Researcher: The target is a phage integrase central domain-containing protein from Sphingomonas.

Target sequence: MKAELAAKTTYGLVAEEYIQKKEREGRLPATIKKSRWFLELPGGIANRPIALVTPHELLDVLKRVKRRGYHETALRLRSFAGRAFRYGFATLRTERNSADILRVSLTAPKLKHHAAII

Starting minibinder: MLSKYEIYALQSDMQDDMMEELFDALEDLSKKGKSKKDKLKVVEEFRELHFIKVKIFFKKYKSDLNKKKLKMIKELINEFFGELDYISEFVINN

Folding the sequences together gives this model.
Amino acid sequence: MKAELAAKTTYGLVAEEYIQKKEREGRLPATIKKSRWFLELPGGIANRPIALVTPHELLDVLKRVKRRGYHETALRLRSFAGRAFRYGFATLRTERNSADILRVSLTAPKLKHHAAII
Amino acid sequence: MLSKYEIYALQSDMQDDMMEELFDALEDLSKKGKSKKDKLKVVEEFRELHFIKVKIFFKKYKSDLNKKKLKMIKELINEFFGELDYISEFVINN
Repeated sequence: MKAELAAKTTYGLVAEEYIQKKEREGRLPATIKKSRWFLELPGGIANRPIALVTPHELLDVLKRVKRRGYHETALRLRSFAGRAFRYGFATLRTERNSADILRVSLTAPKLKHHAAII
Repeated sequence: MLSKYEIYALQSDMQDDMMEELFDALEDLSKKGKSKKDKLKVVEEFRELHFIKVKIFFKKYKSDLNKKKLKMIKELINEFFGELDYISEFVINN
């Protein structure tokens, strides 16, 4: 029973619940529209059980967005996913947040400047 | 009293909300044909706004804070500033 419900509780279902919550709280329609666009990305994680999404899977999605030239969109997507996973955690749908760990991976400092310090 | 995770989630949600607002502001500046300098100024305004929001958070939750929670918040601040630096570099180069 519990394992079957976990398998049916997808990232997309949790993220849609989160979007509806933010919509009820008065978040701007344009922001809501962009959030829903993230759920419709080809090759995204919407159909994956939220509890099973790994940082590697999410990073692959983010890298595809960046390769298409949408660097700001990749940061927006990671940020949205972080909120969706934290909502999933707060509602007992997952015990991990595969998006928050990726924040550093997207914004690593330039090594040239840091090497001069070391 | 808020747990370490609850404080983490509040700070992370605040930072992610600010990131979304920043990108909306930058998009609006682009639609209005504003310069790279105007965009960089907005990024720096958001850096200052973030400090203000953290101060407000500390005042509101002073009794909930300890050394471990403060260290965690400092790490989150550094990560957010890293994101702002990345955005600034992207604005400069594009």

Modeller: All structures and changes in binding here are predicted, not measured.

Researcher: Would L76Y with E89K make the binder better?

Modeller: Probably not; it looks worse, so the starting design stays. In the binder's third helix, L76 grazes target R103 and E89 rests against target K110. Neither replacement holds a steady contact. Lysine near lysine could repel, but either mutation may be responsible.

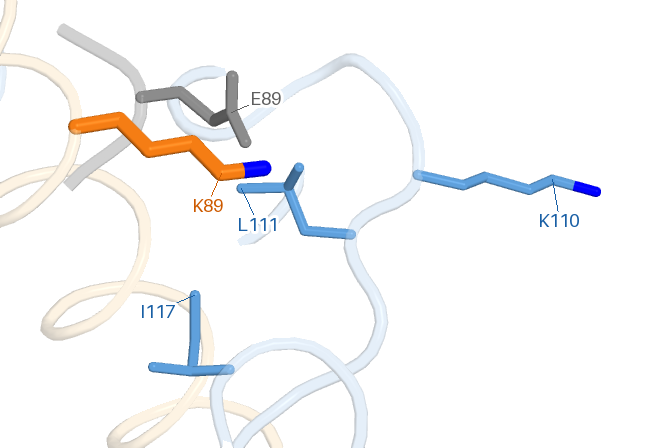
Binder mutation E89K near target K110, L111 and I117, with the old side chain gray, the new one orange and target residues blue. The close-ups each come from a single predicted structure, whose polar contacts are dashed; the description keeps to bonds found in a majority of the models.

Researcher: Does G82S leave the predicted affinity intact?

Modeller: Yes, it is about the same, and the mutation is not kept. This third-helix glycine has no lasting contact, and serine only brushes target T107.

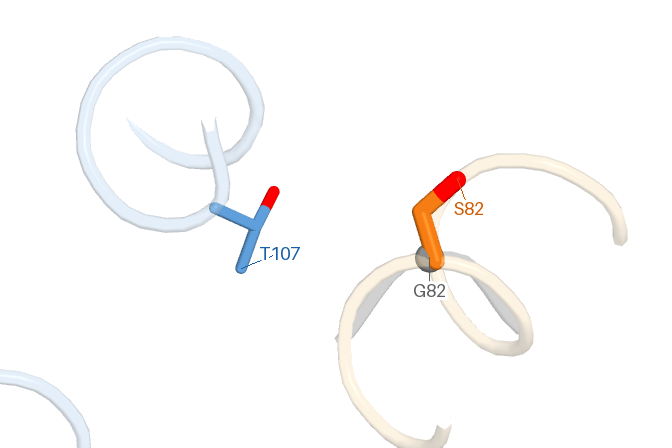
G82S beside target T107.

Researcher: Is D24G predicted to improve on the best design so far?

Modeller: No, it is a step backward. In the binder's first helix, D24 hydrogen-bonds to target T31 and forms salt bridges with K34 and R76. The variant has no reliable placement on the target. Glycine removes the carboxylate and may also loosen the helix.

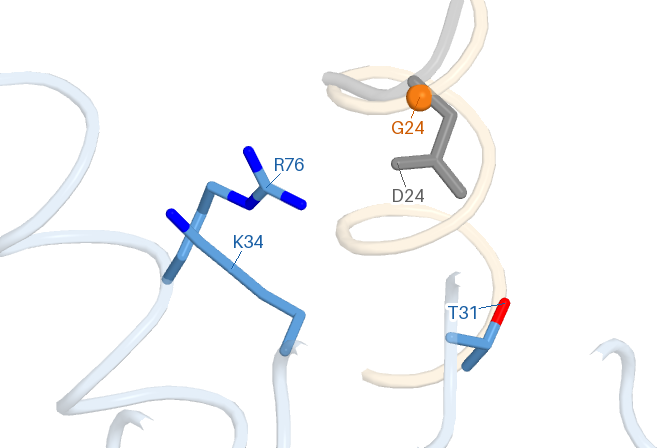
D24G with target T31, K34 and R76.

Researcher: Is the E27R, F90I variant expected to bind more strongly or more weakly?

Modeller: Much more weakly. Binder E27 pairs with target R76, and binder F90 lies against target H71. With both replaced, no trustworthy binding arrangement emerges. Reversing the charge beside an arginine and losing an aromatic ring are both plausible causes.

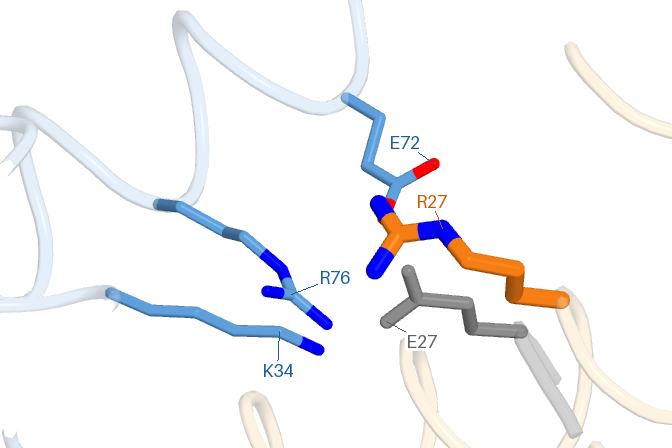
E27R among target K34, E72 and R76.

Researcher: What is the expected affinity change for F23H?

Modeller: None to speak of, so phenylalanine stays. Histidine keeps the first-helix contacts with target E72, L75 and R76, though the backbone hydrogen bond to R76 goes, as do links from binder Q15 and E83 to target R103. A flat ring of similar size seems sufficient.

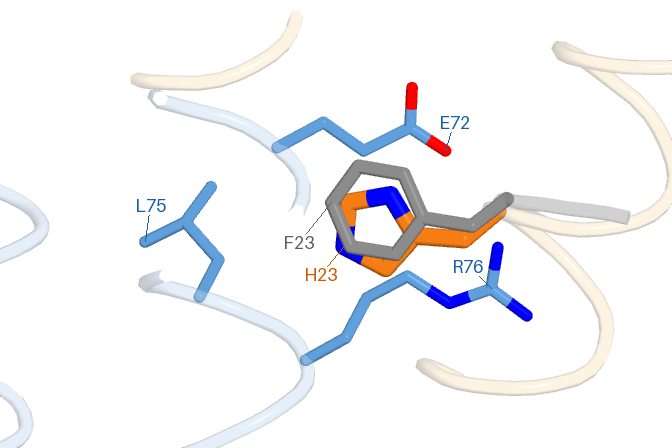
F23H against target E72, L75 and R76.

Researcher: Would A9L make a better binder?

Modeller: Probably, yes, by a wide margin, and it becomes the best design so far. Alanine in the first helix only skims target R86, whereas leucine reaches target Y87 and A90. The binder shifts, bringing its Y5 against target A90 and L92 and its Y8 against target F89. Several polar links go, including binder D13 to target R86, so better cover of this hydrophobic patch appears to outweigh them.

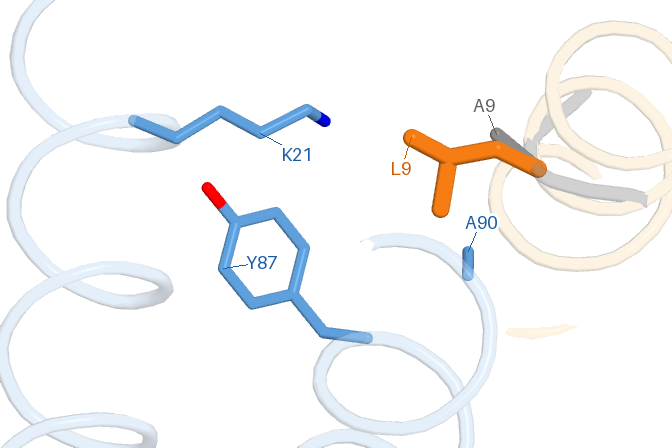
A9L near target K21, Y87 and A90, with the old binder laid onto the new pose.

Researcher: Does adding Q11L preserve the predicted affinity?

Modeller: No, it drops sharply. Neither side chain at this first-helix position steadily touches the target, so direct contacts don't explain it. The binder does shift, separating its Y5 from target L92 and its Y8 from target F89 and A90, which may be the cost.

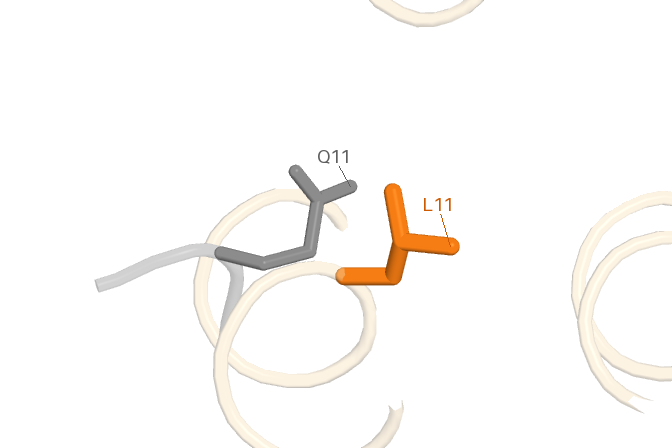
Q11L, with no target residue close enough to draw.

Researcher: Is L9R with E79L predicted to be an improvement?

Modeller: No, a large step backward, with the binder docked differently. Arginine at binder position 9 touches target R86 and A90 but loses Y87. Binder E79, in the third helix, has a salt bridge to target R86 and a hydrogen bond to S98; leucine instead leans on target R103. Both mutations make the binder more positive opposite an arginine-rich surface, but their effects can't be separated.

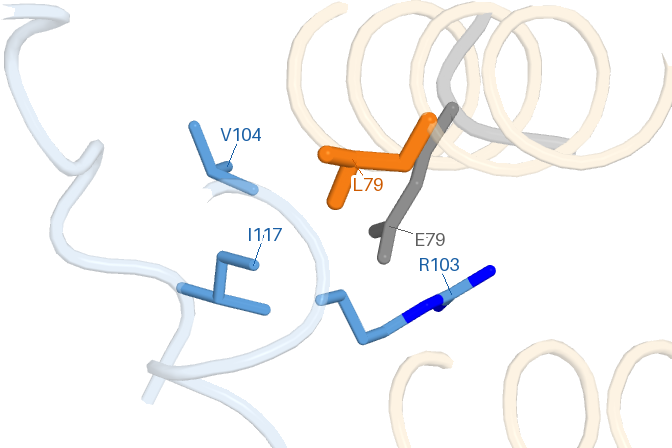
E79L near target R103, V104 and I117, with the old binder laid onto the new pose.

Researcher: Do the predictions make E27D with D85I a stronger binder or a weaker one?

Modeller: A far weaker one, in a different orientation. The shorter aspartate keeps the salt bridge to target R76 and adds one to K34, but sits near the like-charged target E72. Binder D85 has no steady partner, and isoleucine scarcely reaches target K110. These contacts don't single out a cause.

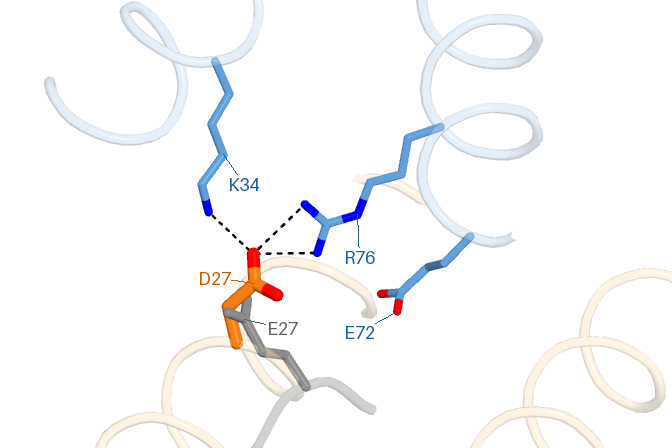
E27D with target K34, E72 and R76.

Researcher: What affinity change is expected from G82S now that L9 is present?

Modeller: Essentially none, and it is not kept. Neither glycine nor serine holds a contact with the target here.

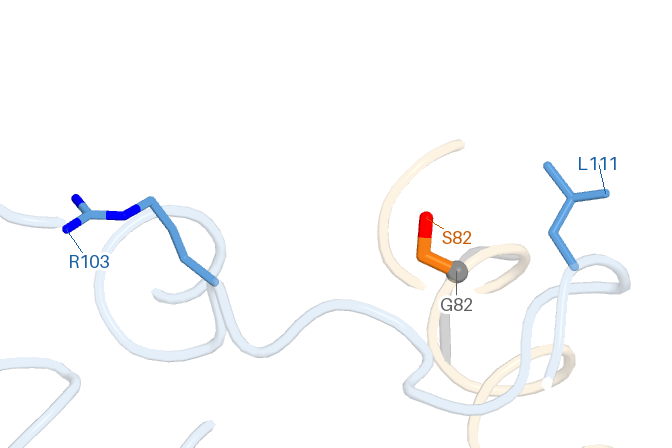
G82S near target R103 and L111.

Researcher: Would E79D improve the binder?

Modeller: Probably not; it looks unchanged, so glutamate stays. Aspartate still touches target A99 but loses the salt bridge to R86 and the hydrogen bond to S98, suggesting those bonds are dispensable.

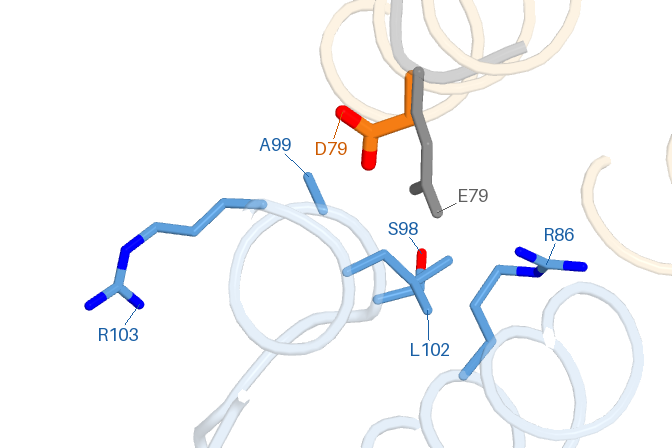
E79D among target R86, S98, A99 and R103.

Researcher: Does F23W leave the modelled affinity intact?

Modeller: No, it falls steeply. Binder F23 now nestles against target L75, R76 and S79; tryptophan trades S79 for E72. The binder moves, and its L9 loses target Y87. Since histidine was tolerated earlier, the double ring may simply be too bulky.

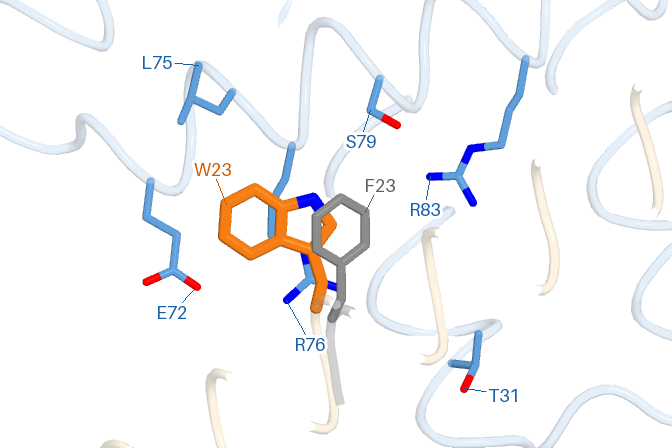
F23W with target E72, L75, R76 and S79.

Researcher: Is E20D with G82S predicted to beat the best design so far?

Modeller: No, they are roughly equal, and neither mutation is kept. In the first helix, aspartate retains glutamate's contacts with target P29, T31 and R83 but loses R76. Binder S82 again has no steady partner. A shorter acid seems adequate at position 20.

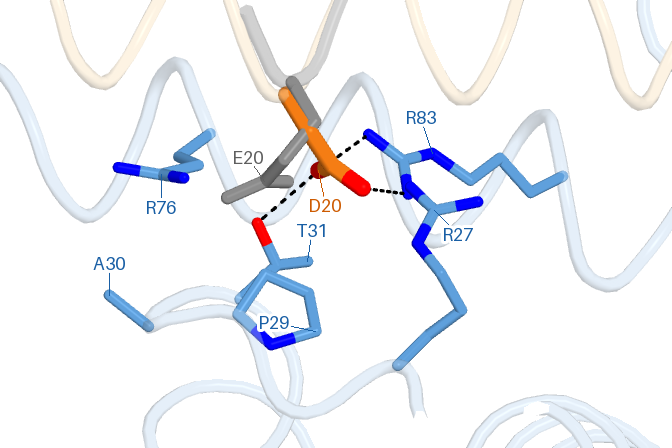
E20D near target P29, T31, R76 and R83.

Researcher: Should Y5Q with S88K bind more strongly or more weakly?

Modeller: More strongly, by prediction, and both carry forward in the new best design so far. Binder Y5 covers target F89, A90 and L92, while glutamine keeps only L92. Binder position 88 has no steady contact either way. The binder shifts, its D24 gaining a salt bridge to target K34 and its L9 losing target Y87. F23W shows those changes too, so the contacts don't explain the gain, and neither mutation can take sole credit.

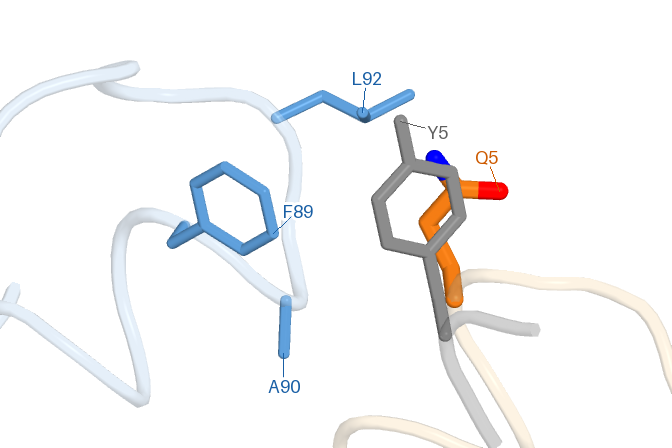
Y5Q beside target F89, A90 and L92.

Researcher: What is the expected affinity change for Y8W with E27N?

Modeller: A large decrease. Binder Y8 lies against target R86, F89 and A90; tryptophan exchanges F89 for Y87. Uncharged asparagine gives up E27's salt bridges to target K34 and R76 and merely grazes E72. The binder shifts, and its Q5 leaves target L92. Added bulk, lost charge or both could be responsible.

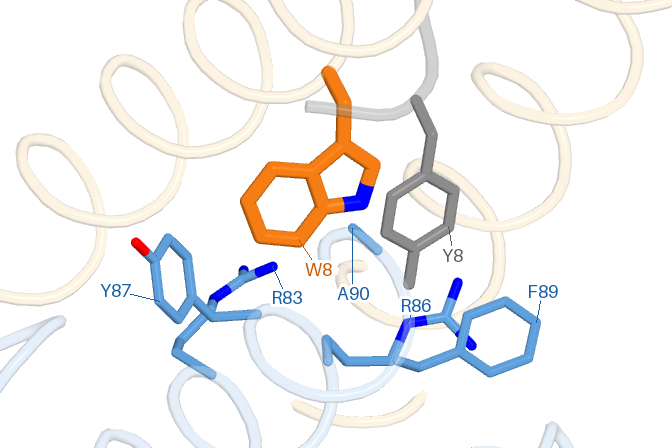
Y8W among target R86, Y87, F89 and A90.

Researcher: Would E83R make the binder better?

Modeller: Probably not; it looks far worse, with no dependable placement on the target. Binder E83, in the third helix, bridges target R78 and R103. Although target D100 is nearby, putting arginine between those positive charges likely turns attraction into repulsion.

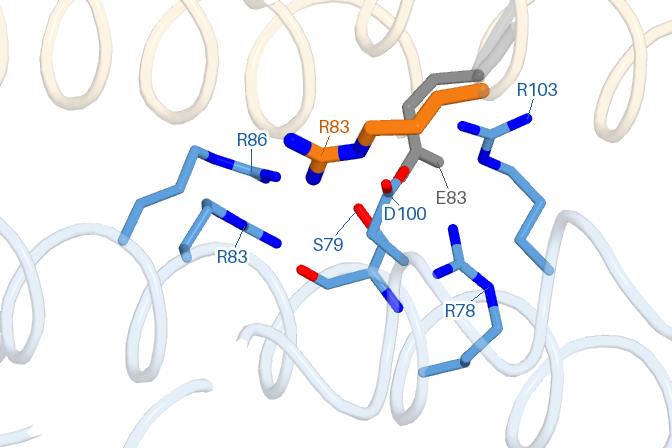
E83R near target R78, D100 and R103, with the variant laid onto the earlier design's pose.

Researcher: Does E79K with G82R keep the predicted affinity intact?

Modeller: No, it drops a long way. Lysine loses binder E79's salt bridge to target R86 and only brushes R103, while arginine at binder position 82 skims target T107. E79D lost that bridge harmlessly, so added positive charge or bulk is the likelier cause, though neither mutation is isolated.

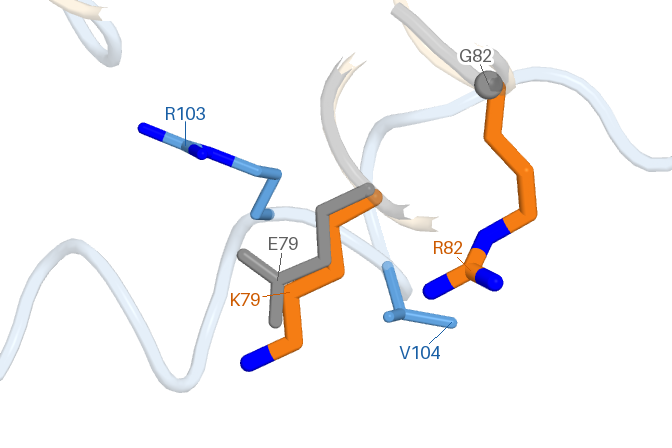
E79K and G82R near target R103 and V104, with the old binder laid onto the new pose.

Researcher: Which design comes out best overall?

Modeller: The one carrying Y5Q, A9L and S88K. It is predicted to bind far better than the start, with a confidently modelled interface.

Final sequence: MLSKQEIYLLQSDMQDDMMEELFDALEDLSKKGKSKKDKLKVVEEFRELHFIKVKIFFKKYKSDLNKKKLKMIKELINEFFGELDYIKEFVINN

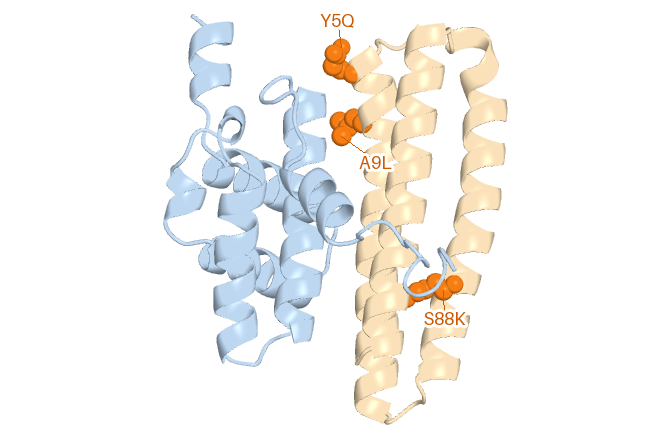
The final complex, with the target pale blue, the binder pale orange and side chains differing from the start as orange spheres.

Researcher: What does this target want from a binder?

Modeller: The predictions favor an acidic face with hydrophobic anchors. Binder D13, D16, D17, E20, D24 and E27 meet the target's lysines and arginines along the first helix, while E79 and E83 do so from the third. Single mutations support the acids at 24 and 83 most directly, and aspartate can serve at 20 and 79.

Leucine at binder position 9, beside Y8, suits the hydrophobic patch around target F89 and A90. Position 23 favors a single ring against target L75 and R76, with binder Y86 and F90 also covering L75. Q5 and K88 are supported only as a pair.

The predictions argue against glycine at 24, arginine at 83, tryptophan at 23 and leucine at 11. Paired mutations also caution against new positive charges facing the target's arginines.